Side-chain chemistry of a minibinder against FabZ

The surface this binder covers on FabZ, the 3-hydroxyacyl-[acyl-carrier-protein] dehydratase of Pseudomonadota, spans helices, loops and a strand edge, mixing hydrophobic and charged side chains. All structures and outcomes here are computed predictions, untested by experiment.

Target sequence: MNREQIKSVLPHREPFLFLDEIVSVSSEEVVAKKNVSIEEDYFRGHFPNFPVMPGVLILEAMAQTCGVLGSHIMGKNANKNSVYLFAGIDKVRFKRKVLPGDVLTIKSKVLSEKRGIWKFISEAHVDNSLACKAEILCADRSLDE

Starting binder, 92 residues: KKKKKKKKKKKLTKEEKIYYKMFFYRAKKYLESLEKGNVEFDILPDGKMSKKQKKDLKKALKFFKGFDVDKNEDDLREFIDDAYDYLAIFNN

A model of the two together, with the target as the first chain:
Amino acid sequence: MNREQIKSVLPHREPFLFLDEIVSVSSEEVVAKKNVSIEEDYFRGHFPNFPVMPGVLILEAMAQTCGVLGSHIMGKNANKNSVYLFAGIDKVRFKRKVLPGDVLTIKSKVLSEKRGIWKFISEAHVDNSLACKAEILCADRSLDE
Amino acid sequence: KKKKKKKKKKKLTKEEKIYYKMFFYRAKKYLESLEKGNVEFDILPDGKMSKKQKKDLKKALKFFKGFDVDKNEDDLREFIDDAYDYLAIFNN
């Protein structure tokens, strides 16, 4: 699934669509990739001597990856509602800096579901080294359902 | 070297307002969750948020809480551009 196909699954658009490719998606897990480019808006004028991808934006890339999985599992017949599914994050671990030129490989899995709250476990890796891990929470809530 | 004077930014289209608002709310939610939740930094000696990081998180939350996105849509592009500095609070 390329970037244009991701737009058919997620409501995110430029400059806020961070995923470049969905490598695989099943009923239980998704693998996505992001090329971290120096040209991205969050590097412009920020950290001019040492550009580092902001940790919150790593989390956003991970959440968008969960949104693809959630769309596959929960809304095979639904529209692009991933933003309405996001409820929060927990147990966040930042393990290494992410720099321009890095490729993030993001894996997300369903961890549990209780009372309409879906919990995902998501990991972002660079060169097989963990950069970020978090639990991502989605609520079964839609403005248009 | 001073950054060039901020260019007057194009007004957001109706569709772009949707994307920018969505990013605003998600970023604010991440900051709120980080303030409440367990956050670990393995690149730090003790693995905990530093005093500086806690202060920077409070600043970021204050920055986002001080902006009424629904009443100030014409300023949202500039707000988000400024927000990237605050979102870099963890130099992980």
């Amino acid at each position: 699934m390329n970037r244009e196909q991701i737009k058919s699954v997620l409501p995110h658009r430029e400059p806020f669509l961070f995923l470049d490719e969905i490598v695989s998606v099943s009923s239980e897990e998704v693998v996505a990739k992001k090329n971290v480019s120096i040209e991205e808006d969050y590097f412009r004028g920020h950290f001019p001597n040492f550009p580092v991808m902001p940790g919150v934006l790593i989390l956003e890339a991970m959440a968008q990856t969960c949104g693809v999985l959630g769309s596959h599992i929960m809304g095979k017949n639904a529209n692009k509602n991933s933003v309405y599914l996001f409820a929060g994050i927990d147990k966040v671990r930042f393990k290494r800096k992410v720099l321009p030129g890095d490729v993030l490989t993001i894996k997300s899995k369903v961890l549990s579901e209780k009372r309409g709250i879906w919990k995902f476990i998501s990991e972002a890796h660079v060169d097989n080294s963990l950069a970020c891990k978090a639990e991502i929470l989605c609520a079964d809530r839609s403005l248009d359902e | 070297k001073k950054k060039k004077k901020k260019k007057k930014k194009k007004k957001l289209t109706k569709e772009e307002k949707i994307y920018y608002k969505m990013f605003f709310y998600r970023a604010k939610k991440y900051l709120e969750s980080l303030e409440k939740g367990n956050v670990e930094f393995d690149i730090l000696p003790d693995g905990k948020m530093s005093k500086k990081q806690k202060k920077d998180l409070k600043k970021a939350l204050k920055f986002f809480k001080g902006f009424d996105v629904d009443k100030n849509e014409d300023d949202l592009r500039e707000f988000i551009d400024d927000a990237y500095d605050y979102l870099a609070i963890f130099n992980n």

Every edit is to the binder, and each mutant is made from, and compared with, the best design so far.

Q: True or false: changing Glu40 to Val, Leu61 to Lys, Asp85 to Phe and Asn92 to Asp weakens predicted binding.

A: True, greatly, and no reliable complex emerges. Glu40, on the binder's strand, pairs its backbone with target Val92 and Phe94 and forms a salt bridge with target Arg93. Valine cannot make that bridge, but the other edits may share the blame.

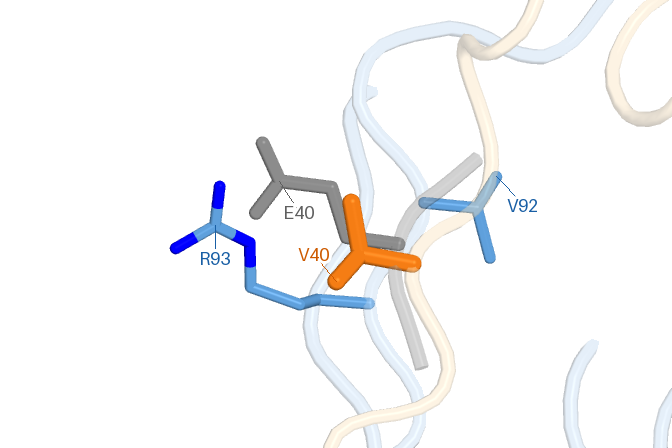
Glu40 to Val beside target Val92 and Arg93, with the old side chain gray, the new one orange and target residues blue. Each close-up shows one of several predicted models, with close polar atoms joined by dashes; the description keeps to bonds found in a majority of the models.

Q: What's the binding verdict on Tyr20 to Ala, Tyr30 to Asp, Ile80 to Leu and Leu87 to Tyr?

A: Unfavorable: predicted binding is far weaker, with no dependable placement. All four original residues touch hydrophobic target side chains. Tyr30, in the first helix, also hydrogen-bonds to target Glu60, which aspartate would probably repel.

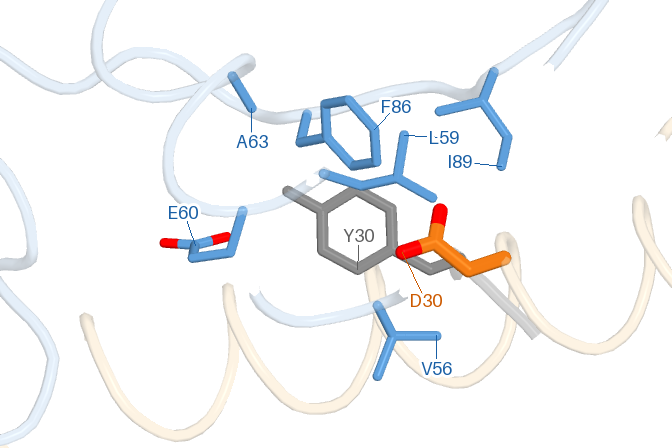
Tyr30 to Asp near target Val56, Glu60 and Phe86.

Q: What happens to affinity with Tyr84 to Phe, Leu87 to Pro and Asn91 to Lys?

A: Predicted affinity falls. These third-helix edits lose contact with target Asp41, Tyr42 and Val56, the binder shifts, and its Tyr30 loses the hydrogen bond to target Glu60. Proline, lacking a backbone hydrogen-bond donor, may distort the helix.

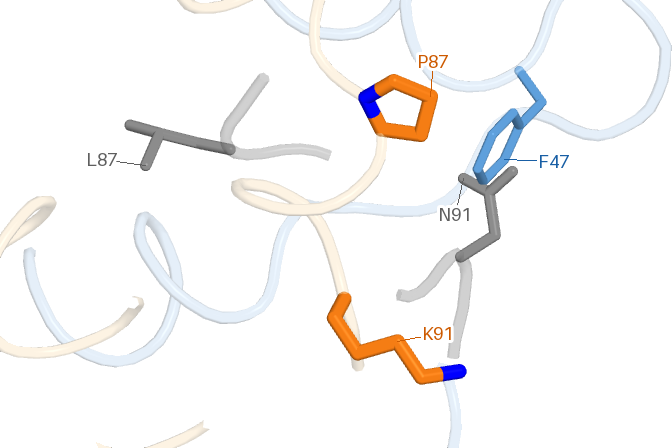
Asn91 to Lys and Leu87 to Pro near target Phe47, with the old binder overlaid on the new pose.

Q: True or false: changing Lys6 to Asn, Ser33 to Ile, Ile43 to Tyr and Asn92 to Glu weakens predicted binding.

A: False, it strengthens, and all four edits carry forward. In the loop after the binder's strand, Tyr43 lies against target Phe94 through Lys97, which isoleucine only grazes. Ile33 gives up a hydrogen bond to target Ile89 but adds contact with neighboring Gly88. Glu92 gains a backbone hydrogen bond with target Lys97, while Asn6 stays off the interface. Fuller packing plausibly helps.

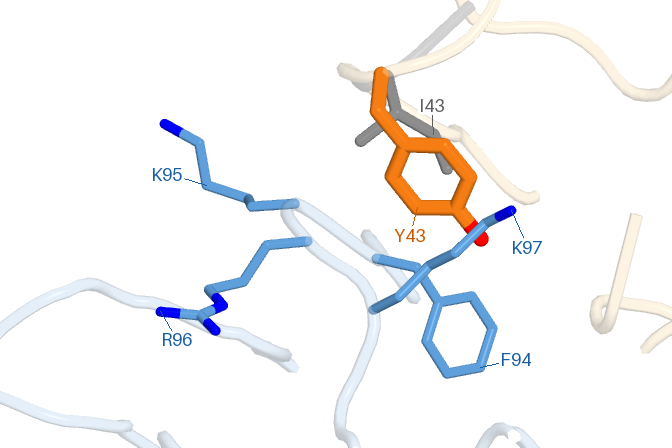
Ile43 to Tyr beside target Phe94, Lys95, Arg96 and Lys97.

Q: What's the binding verdict on Tyr19 to Glu, Glu35 to Ser, Glu40 to Val and Leu76 to Ile?

A: Unfavorable: weaker predicted binding. Glu19, in the first helix, trades packing against target Arg13 for a hydrogen bond to its backbone. Val40 loses the salt bridge to target Arg93 and the backbone bond to target Phe94, suggesting looser strand pairing. Binder positions 35 and 76 make no lasting contact.

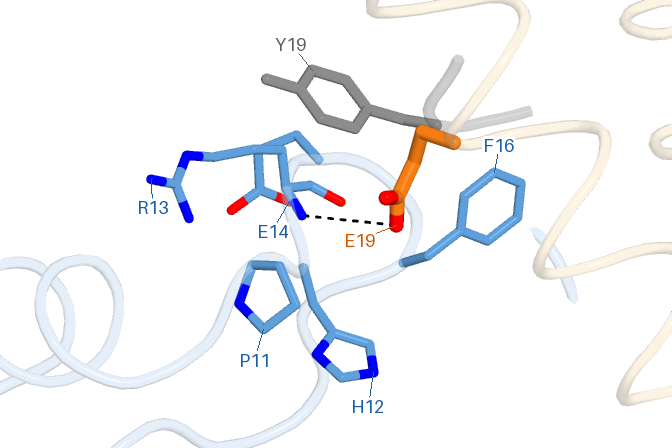
Tyr19 to Glu near target His12, Arg13 and Phe16.

Q: What happens to affinity with Tyr20 to Met, Tyr84 to Ser and Ala88 to Ser?

A: Predicted affinity falls sharply, and the binder's position becomes uncertain. Its Tyr20 normally covers target Pro15 and Phe16, and its Tyr84 covers target Asp41 and Tyr42. Removing both rings probably strips support from two helices at once.

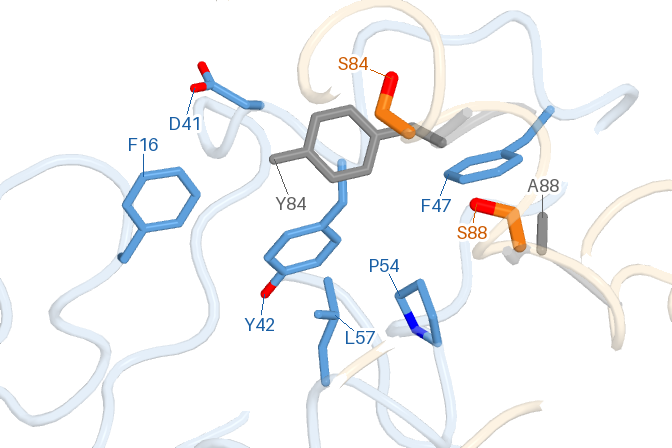
Tyr84 to Ser and Ala88 to Ser near target Asp41, Tyr42 and Pro54.

Q: True or false: changing Phe23 to Lys, Tyr84 to Asn and Asn91 to Tyr weakens predicted binding.

A: True, by a wide margin, leaving no trustworthy pose. Phe23, in the first helix, sits against target Phe16, Phe18 and Leu57. Burying a charged lysine there is likely costly, though the other edits could also contribute.

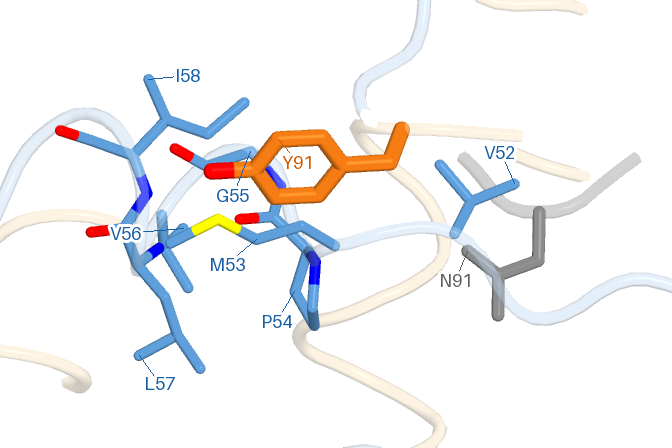
Asn91 to Tyr, overlaid on the earlier design's pose, near target Val52, Pro54 and Gly55.

Q: What's the binding verdict on Tyr19 to Ile, Asp85 to His and Glu92 to Trp?

A: Indifferent: no real change is predicted, and the edits are dropped. Ile19 adds contact with target Phe16, while His85 and Trp92 lose hydrogen bonds to target His46 and Lys97, respectively. Gains and losses may cancel.

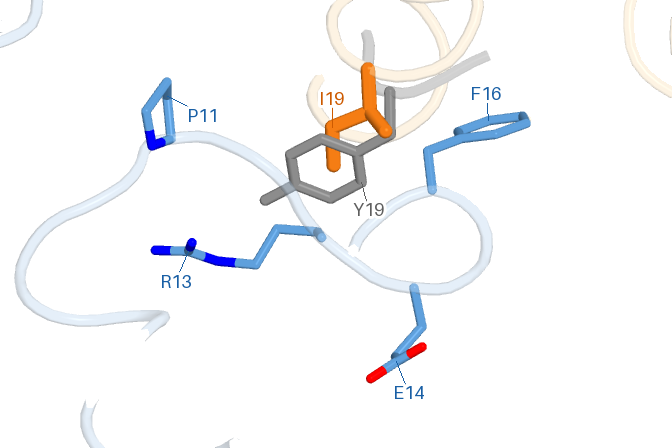
Tyr19 to Ile beside target Arg13 and Phe16.

Q: What happens to affinity with Tyr19 to Glu, Tyr30 to Thr, Glu40 to Arg and Asp85 to Asn?

A: Modelled affinity falls. The short Thr30 still reaches target Val56 but loses target Leu59, Glu60, Phe86 and Ile89. Arg40 puts a positive charge beside target Arg93, likely turning attraction into repulsion. Glu19 bonds to target Arg13's backbone, and Asn85 preserves the bond to target His46.

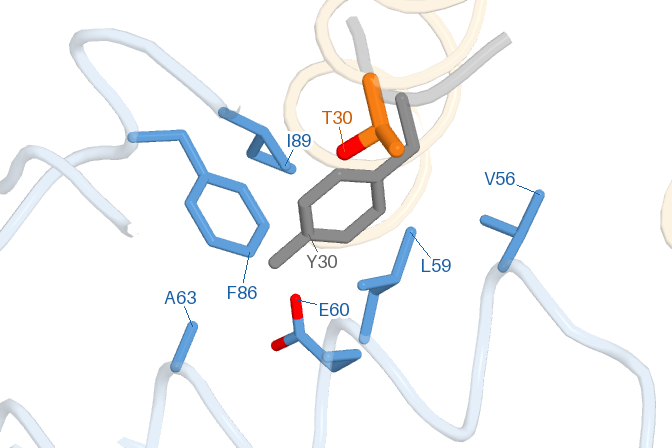
Tyr30 to Thr near target Val56, Leu59, Glu60 and Phe86.

Q: True or false: changing Lys29 to Met, Leu34 to Val and Phe41 to Trp weakens predicted binding.

A: True, severely. Val34, in the first helix, loses leucine's contact with target Val92, while Met29 and Trp41 still touch target Phe86 and Phe94, respectively. The shorter valine may leave a gap, but the contacts hardly explain so large a drop.

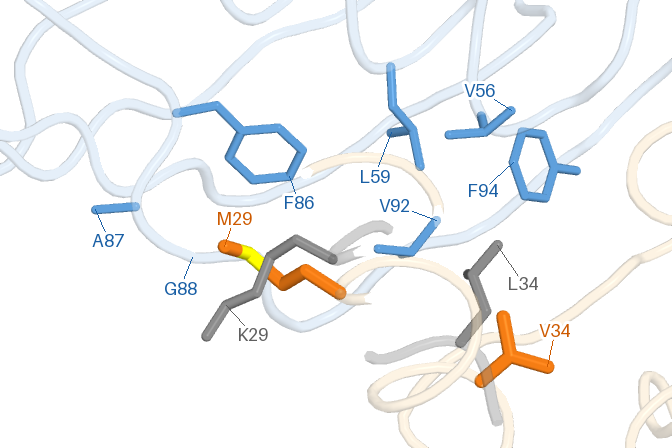
Lys29 to Met and Leu34 to Val near target Phe86, Val92 and Phe94.

Q: What's the binding verdict on Phe23 to Leu, Leu31 to Phe and Asn91 to Ser?

A: Unfavorable: much weaker predicted binding, without a credible complex. Leu23 remains hydrophobic but may underfill the space by target Phe16, Phe18 and Leu57. Alternatively, Phe31 may crowd target Val56, or Ser91 may fall short of target Val52.

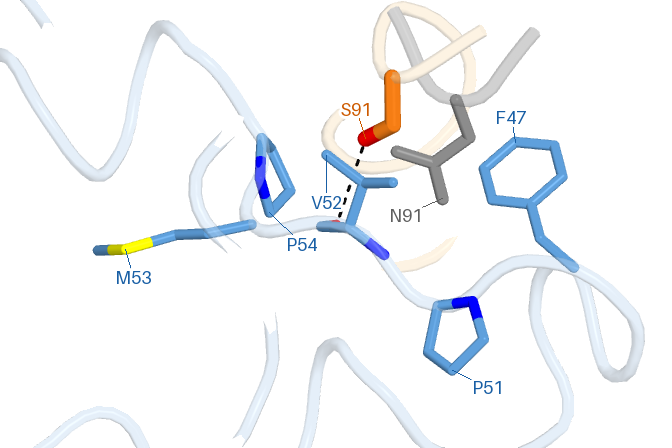
Asn91 to Ser near target Phe47, Val52 and Pro54.

Q: What happens to affinity with Tyr19 to Glu, Ile33 to Ala, Glu40 to Val and Asp42 to Glu?

A: It is expected to fall. Ala33 loses target Gly88, Val40 loses target Arg93, and Glu19 exchanges target Arg13 for nearby His12 and Phe16. Glu42 preserves the salt bridges to target Arg93 and Lys95, making it a less likely cause.

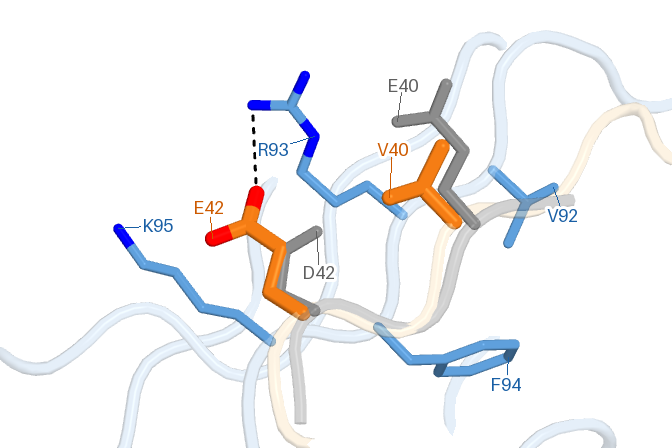
Asp42 to Glu and Glu40 to Val along target Val92 through Lys95.

Q: True or false: changing Tyr43 to Met, Tyr84 to Phe and Glu92 to Pro weakens predicted binding.

A: False; it barely shifts, and the edits are not kept. Phe84 adds hydrophobic contact with target Pro15, Phe16 and Leu57, suggesting that tyrosine's hydroxyl is dispensable. Met43 and Pro92 both let go of target Lys97, perhaps offsetting that gain.

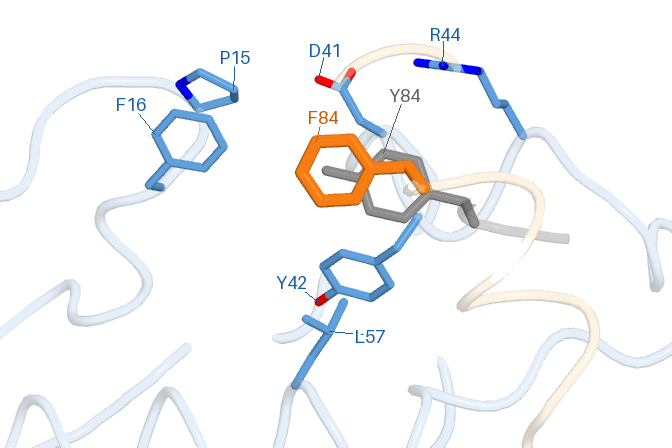
Tyr84 to Phe among target Pro15, Phe16, Asp41, Tyr42 and Leu57.

Q: What's the binding verdict on Ile33 to Phe, Tyr43 to Gly, Leu61 to Lys and Leu87 to Pro?

A: Unfavorable: computed binding is far weaker, and the pose is unresolved. Gly43 has no side chain to cover target Phe94 through Lys97. Pro87 may disrupt the third helix, and Phe33 may be too bulky beside target Gly88 and Ile89.

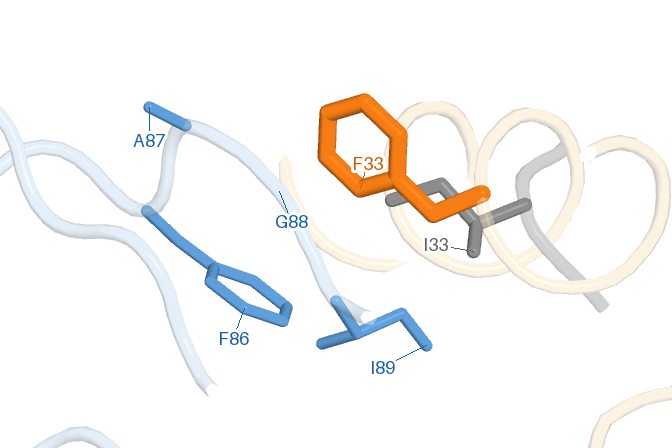
Ile33 to Phe beside target Phe86 through Ile89.

Q: What happens to affinity with Phe23 to Trp, Lys29 to Trp and Asp42 to Thr?

A: Predicted affinity falls steeply. Trp23 keeps target Phe16 but loses target Phe18 and Leu57, suggesting that the larger ring fits poorly. Neutral Thr42 forfeits the salt bridges to target Arg93 and Lys95. Trp29's added contact with target Ala87 and Gly88 apparently cannot compensate.

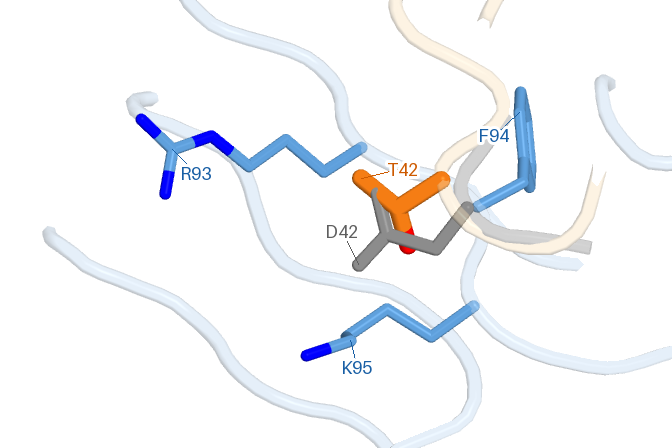
Asp42 to Thr beside target Arg93, Phe94 and Lys95.

Q: True or false: changing Arg26 to Ser, Tyr30 to His, Asp85 to Tyr and Ala88 to Tyr weakens predicted binding.

A: True, it weakens. Ser26 and His30 both hydrogen-bond to target Glu60, but arginine's salt bridge to it disappears, as does Tyr30's contact with target Ile89. Tyr85 loses the bond to target His46. These losses seem to outweigh Tyr88's new packing around target Phe47 and Val52.

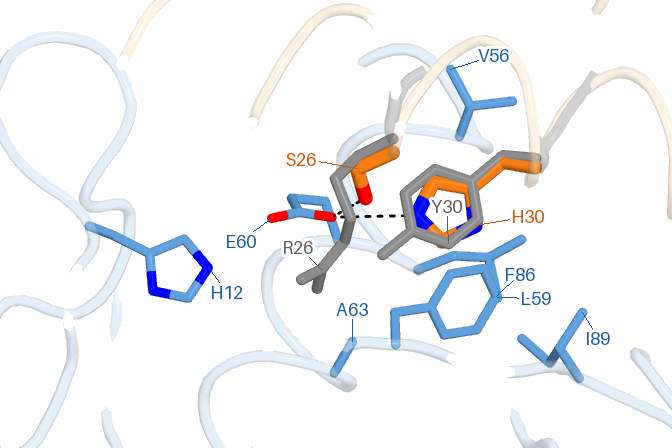
Tyr30 to His and Arg26 to Ser near target Glu60, Phe86 and Ile89.

Q: What's the binding verdict on Tyr19 to Gln, Leu34 to Phe and Ile89 to Ala?

A: Favorable: stronger predicted binding, so this mutant becomes the best design so far. Gln19, whose amide can donate and accept hydrogen bonds, bonds to the target backbone at Pro11 and Arg13. Phe34 exchanges target Val92 for target Val56, Leu59 and Phe94, plausibly filling that hydrophobic space better. Binder Ala89 only brushes target His46. No edit can be credited alone.

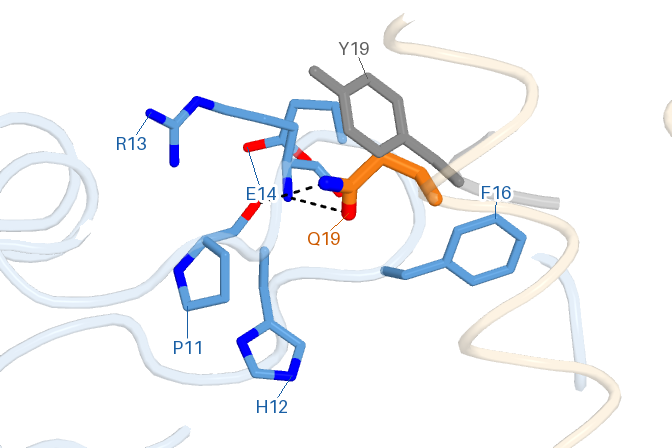
Tyr19 to Gln beside target Pro11, His12, Arg13 and Phe16.

Q: What happens to affinity with Glu40 to Thr, Leu44 to Asn and Asn91 to Met?

A: Predicted affinity rises, and these edits are kept. Where Asn91 rests only on target Pro54, flexible, nonpolar Met91 also reaches target Val52, Gly55 and Phe94. Thr40, well suited to strands, preserves the backbone pairing and leans on target Arg93. Either may help, although binder Asp42 loses its salt bridge to target Lys95. Asn44 makes no lasting contact.

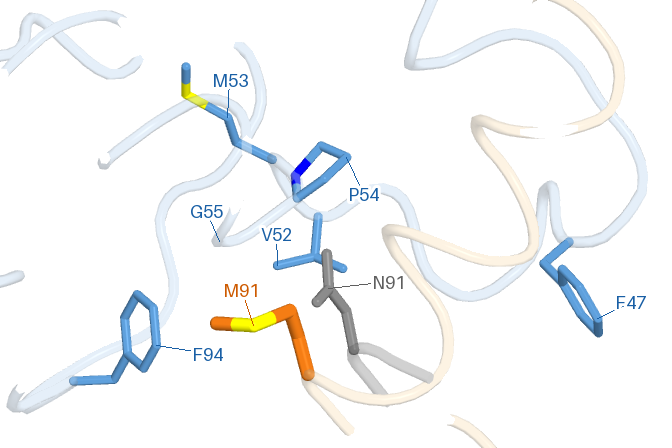
Asn91 to Met among target Val52, Pro54, Gly55 and Phe94.

This last mutant is the best overall, predicted to bind far better than the starting design, with a confidently modelled interface.

Final sequence: KKKKKNKKKKKLTKEEKIQYKMFFYRAKKYLEIFEKGNVTFDYNPDGKMSKKQKKDLKKALKFFKGFDVDKNEDDLREFIDDAYDYLAAFME

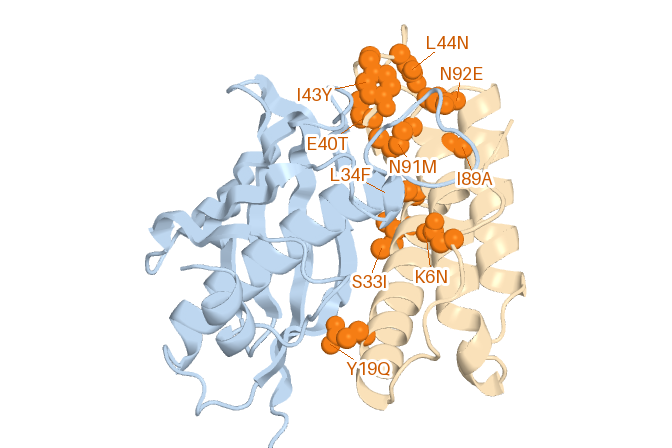
The final complex, with the target pale blue, the binder pale orange and side chains that differ from the start as orange spheres.

Because the edits come in groups, the lessons for single positions are inferences. On the binder's first helix, the predictions favor aromatic Tyr20 and Phe23 around target Phe16, with Gln19 bonding to the adjacent target backbone. They also favor Arg26 and Tyr30 as charged and hydrogen-bonding partners for target Glu60, and hydrophobic bulk at binder positions 33 and 34.

Along the target's strand edge, they favor intact backbone pairing through binder Thr40, followed by an acid at 42 near target Arg93 and a large side chain at 43. On the third helix, they favor a ring at 84, a hydrogen-bonding group at 85, leucine at 87 and methionine at 91.

The predictions disfavor mutants that replace binder Phe23 or Tyr30, shrink position 34, or put a small polar residue at 84 or proline at 87. They also argue against combining glutamate at 19 with valine or arginine at 40.